Designing a minibinder against a Paracoccus M23 metallopeptidase

Our target is an M23 family metallopeptidase from Paracoccus, possibly just one domain of it. The site is a surface of strands and neighboring loops, which we approach with a helical binder of 86 residues.

The target sequence: MAANAGTAVNAAGGGTVAAITRDTSGVPIVVVRHEGDLMTVYTGLDGLNVAKGDQVSAGQSIGTAGSGGFVHFEVRRGFESVNPEGYLN

The starting binder: SNLIIIIIIALLFVSIELMEEIAKDPKKIKKKDPKRGRKNIETLTRIYDKEKDNHPKELIKKMKSLMKEFEKKVKKLEKLKKEVNQ

At the outset, the binder's first helix lies across the target's I29, V31, M39 and V41, while its third helix meets the target's loop around F79. Every structure and outcome here is predicted; nothing has been measured. Each trial changes the best design so far, which we call the template.

1. The predicted effect of L11Y on binding is strongly negative. The binder's L11 sits among the target's M39, V75, F79 and V82, and with tyrosine the complex cannot be modelled reliably. A bulky ring with a polar hydroxyl probably fits poorly in this greasy pocket.

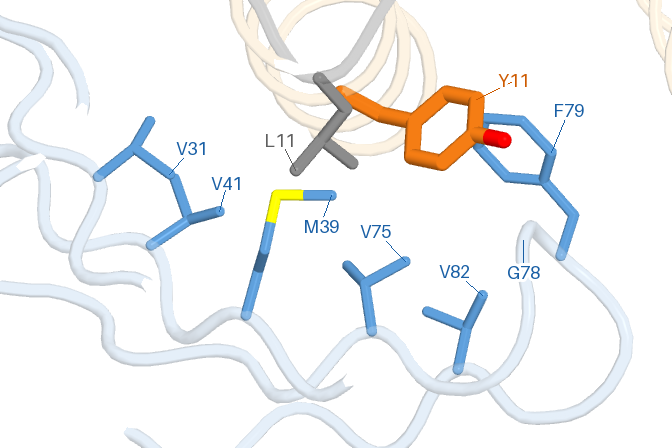
L11Y near the target's M39, V75, F79 and V82, with the old side chain gray, the new one orange and target residues blue. In every panel, a dashed line is a polar contact in that particular model; the text follows the consensus of the predictions, so the two can differ.

2. Against the template, L3V is predicted to leave binding about the same. Leucine, near the start of the first helix, rests on the target's I29, whereas the shorter valine only grazes the target's D23. That I29 contact seems dispensable.

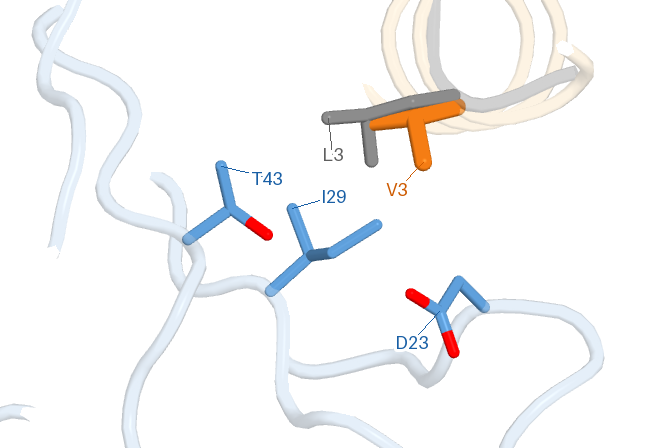
L3V with the target's D23, I29 and T43.

3. Next comes the binder carrying L12A/L44I/R46N, which is predicted to bind far less well than the template. The binder's L12 and L44 both lean on the target's F79, while R46 has no stable partner. No dependable arrangement emerges for the variant. Disturbing the leucines around that ring is a plausible cause, but we cannot separate the three changes.

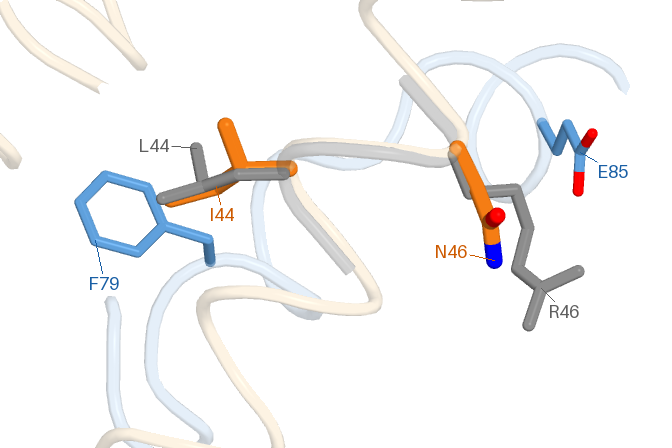
L44I and R46N with the target's F79 and E85, the variant laid onto the earlier design's pose.

4. With K50R, predicted affinity is essentially unaltered. Lysine and arginine at this third-helix position both form a salt bridge with the target's E85, so either positive side chain appears to serve.

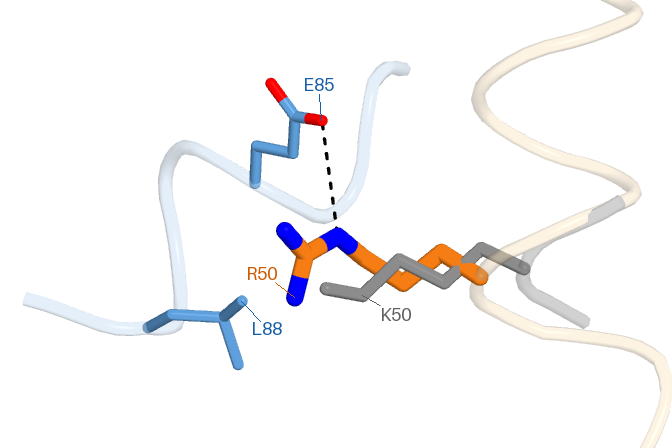
K50R with the target's E85 and L88.

5. The modelled effect of S15Y on binding is strongly positive. The small serine in the first helix hardly reaches the target's M39 and F79. Tyrosine lies against both, touches the target's G78 and hydrogen-bonds to its D37, so the ring probably fills unused space.

The binder also shifts: its L3 meets the target's H72, its L11 meets R76, and its R36 pairs with D37, although the salt bridge from binder E21 to target R33 is lost. This design becomes the template.

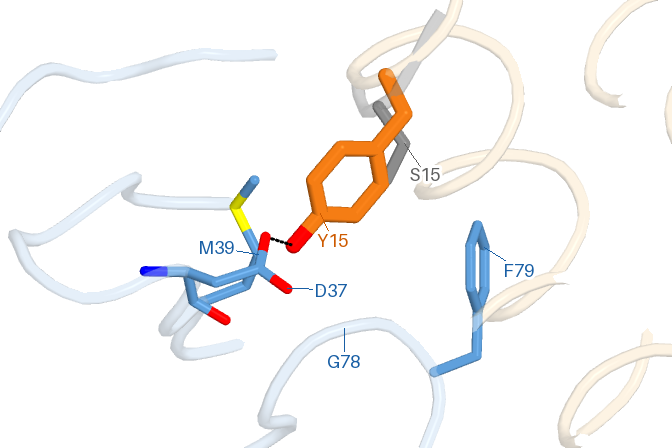
S15Y with the target's D37, M39, G78 and F79.

6. Compared with the template, I4Q/I7D/L18M is predicted to give a poorer binder. Position 4 still just brushes the target's R76, and position 18 still touches its R33. D7 gains a hydrogen bond to the target's H72, but brings a negative charge beside its hydrophobic V41 and acidic E74. That mismatch may be the cost, though it is not tested alone.

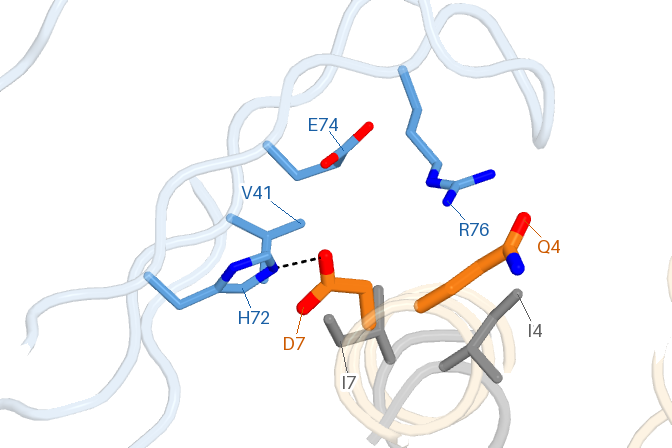
I7D and I4Q with the target's V41, H72, E74 and R76.

7. Here the binder carries G37M, and it underperforms the template in predicted binding. Neither side chain at this third-helix position has a lasting contact with the target. Yet the binder moves, its L3 leaving the target's H72 and its L11 leaving M39 and R76. The added bulk may act indirectly, through the binder's own fold.

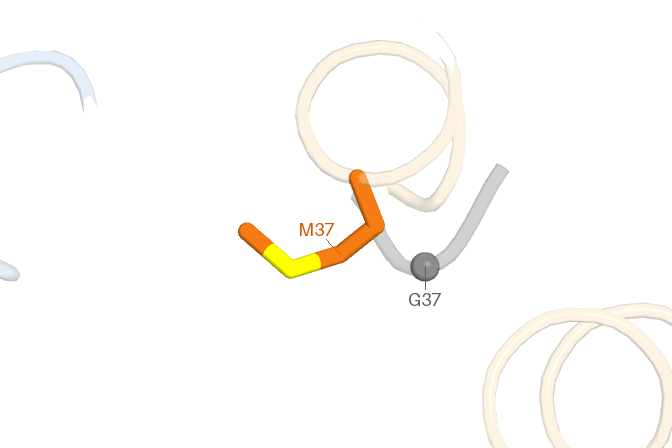
G37M, with no target residue close enough to draw.

8. With H55E, predicted affinity is badly compromised. This binder loop position makes no consistent contact with the target before or after. The binder shifts, parting its L11 from the target's R76 and breaking the hydrogen bond from its Y15 to the target's D37. The contacts do not explain why a distant change does this.

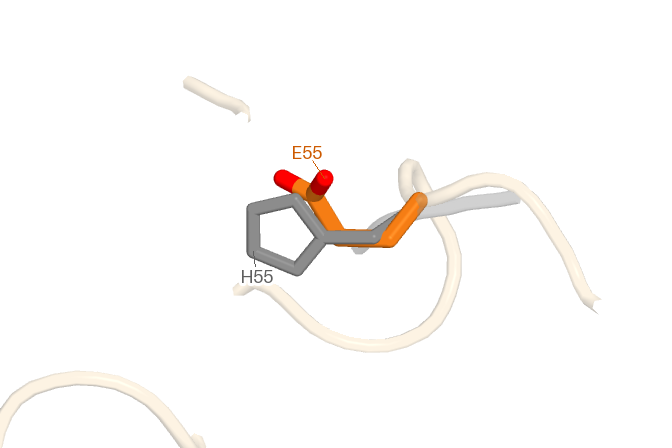
H55E, with the old binder laid onto the new pose and no target residue close enough to draw.

9. The computed effect of R36I on binding is negative. The binder's R36, in the third helix, touches the target's R77 and forms a salt bridge with its D37. Isoleucine does neither, and the binder's Y15 loses hold of D37 too. The arginine probably helps organize this polar corner.

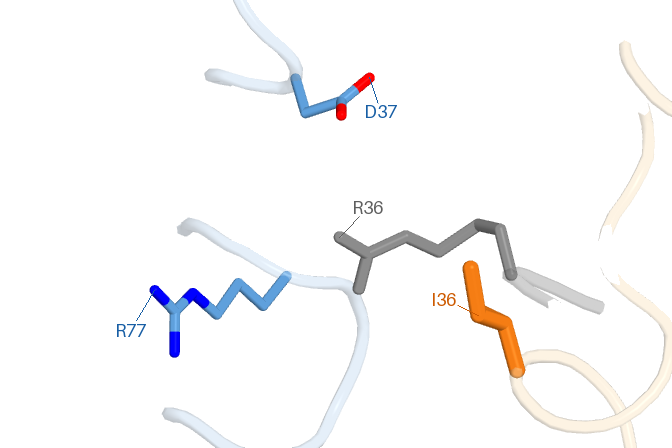
R36I with the target's D37 and R77.

10. Set against the template, I6M is expected to weaken binding. Both side chains touch the target's D23 from the first helix, but with methionine the binder shifts and loses the same H72, M39 and R76 contacts as in trial 7. The local contact alone does not account for that.

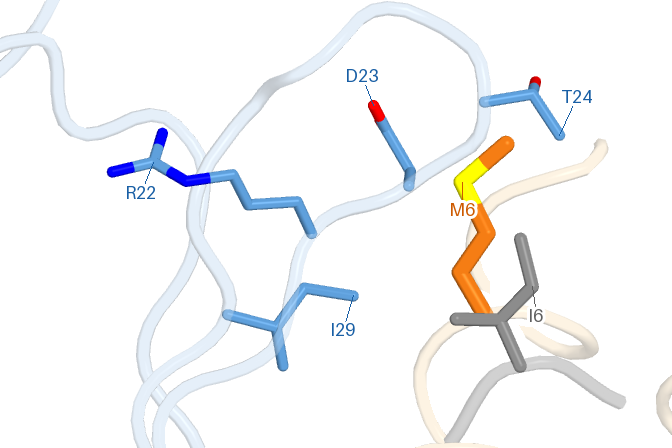
I6M with the target's R22, D23, T24 and I29.

11. Now take the binder carrying L18K/L44V/I47M, which falls short of the template in modelled binding. K18 trades contact with the target's R33 for a salt bridge to its D37. V44 stays on the target's F79, while M47 leaves that ring for V82. The binder shifts and sheds those H72, M39 and R76 contacts again. The new salt bridge evidently does not compensate, but no single change can be blamed.

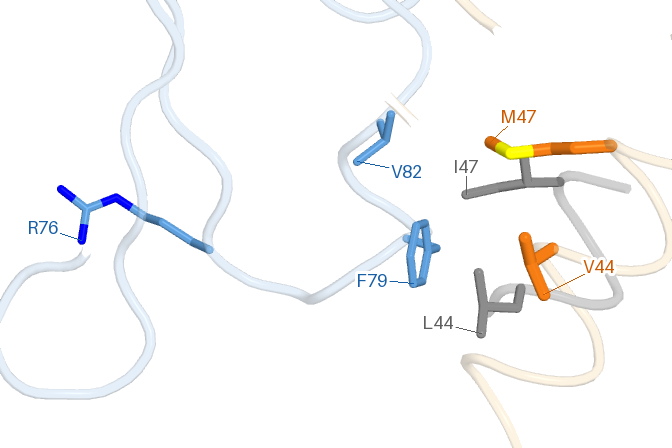
I47M and L44V with the target's R76, F79 and V82.

12. With V14F, predicted affinity is severely compromised. Phenylalanine keeps valine's contacts with the target's A18 and M39, but the binder is displaced, and its L11 comes away from the target's M39 and R76. The ring is probably too large for this spot under the first helix.

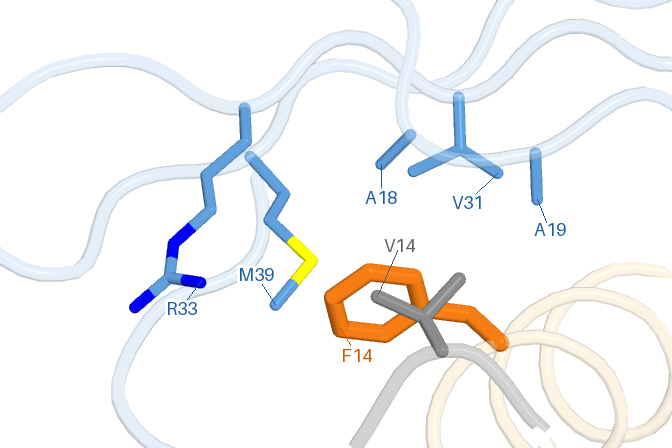
V14F with the target's A18, A19, V31, R33 and M39.

13. The predicted effect of I6D on binding is positive. Like isoleucine, aspartate touches the target's D23, a surprising neighbor for another acid. Elsewhere, the binder's Y15 gains a hydrogen bond to the target's G78 backbone and loses some contact with D37. Since methionine fared worse, a short polar side chain may suit this position, though the contacts give no clear reason. We carry D6 into the template.

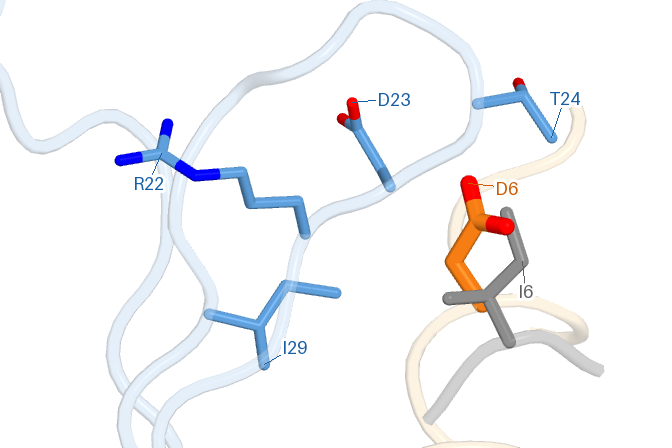
I6D with the target's R22, D23, T24 and I29.

14. Against the template, L3R/Y15W/F70L is predicted to make a better binder. R3 gives up leucine's contact with the target's T43 but adds a hydrogen bond to its H72. W15 loses tyrosine's hydrogen bonds while covering the target's D37, M39, G78 and F79, which suggests that aromatic surface matters more than the hydroxyl. L70, in the fourth helix, stays on F79.

The binder's F13 and V14 also pick up the target's T21 and A19, and its K32 pairs with D37. The credit belongs to the three changes together, and all enter the template.

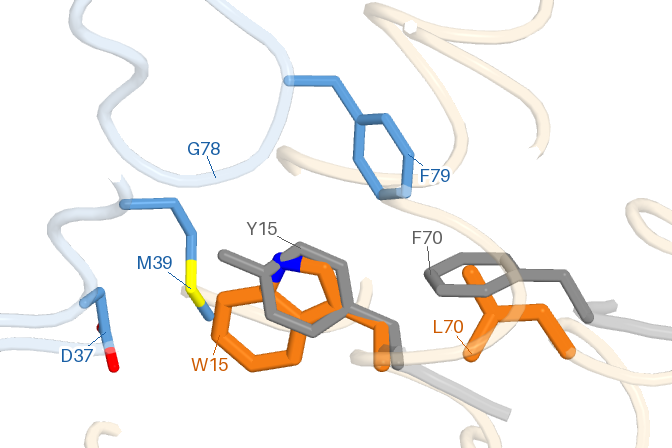
Y15W and F70L with the target's D37, M39, G78 and F79.

15. Here is V14F again, now on the updated template, which it underperforms in predicted binding. Valine touches the target's A18, A19, V31 and M39; phenylalanine loses A19 and V31 and reaches R33. The binder's L18 leaves that arginine, its K32 salt bridge breaks, and its D6 loses a hydrogen bond to the target's T24 backbone. Crowding is again the likely cause.

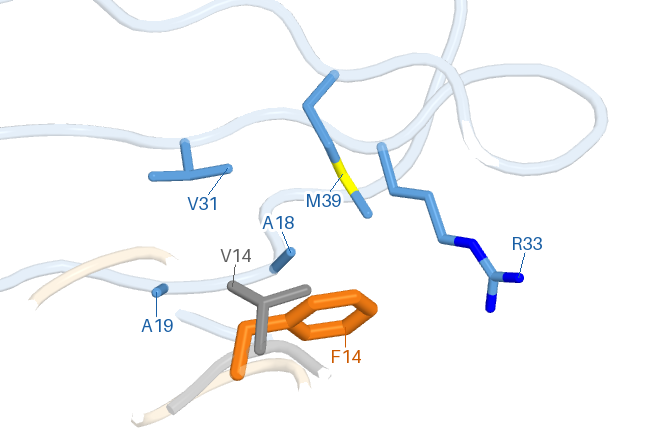
V14F with the target's A18, A19, V31, R33 and M39.

16. With L44M, predicted affinity is about unchanged. Methionine replaces leucine against the target's F79, apparently supplying a similar nonpolar surface. Farther away, the binder's R3 gains a salt bridge to the target's D23, while its D6 loses the bond to T24. The template keeps L44.

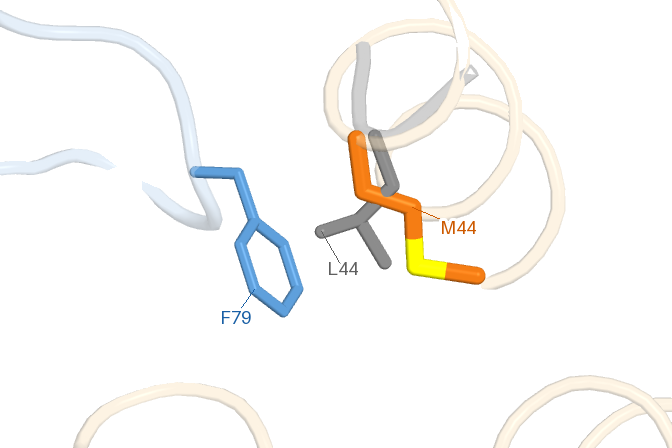
L44M with the target's F79.

The best design overall comes from trial 14 and differs from the start by L3R/I6D/S15W/F70L. Its interface is modelled with confidence, and it is predicted to bind far better than the starting binder.

Its sequence: SNRIIDIIIALLFVWIELMEEIAKDPKKIKKKDPKRGRKNIETLTRIYDKEKDNHPKELIKKMKSLMKELEKKVKKLEKLKKEVNQ

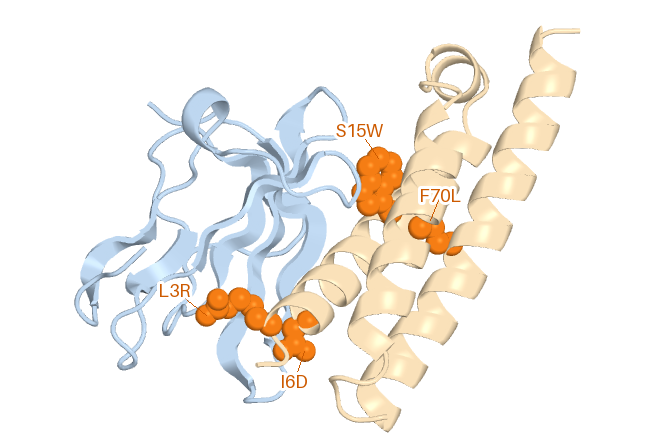
The final complex, with the target pale blue, the binder pale orange and the side chains that differ from the start as orange spheres.

So what does this target want? The predictions favor a hydrophobic core, with the binder's I7, L11 and V14 along the target's strands, and its I8, L12, L44 and L70 around the target's F79. Binder position 15 favors a large aromatic beside the target's M39, G78 and F79, and position 44 accepts leucine or methionine.

Around that core, the predictions favor polar partners: binder R36 for the target's D37, and aspartate at binder position 6, near the target's T24. The best design also pairs its R3 with the target's H72, E17 with K52, and R46 with E80, though none of these is tested alone.

They argue against tyrosine at binder position 11, phenylalanine at 14, methionine at 6 and, less certainly, an acid at 7. Positions away from the interface need care too, since G37M and H55E both weaken predicted binding without any lasting target contact of their own.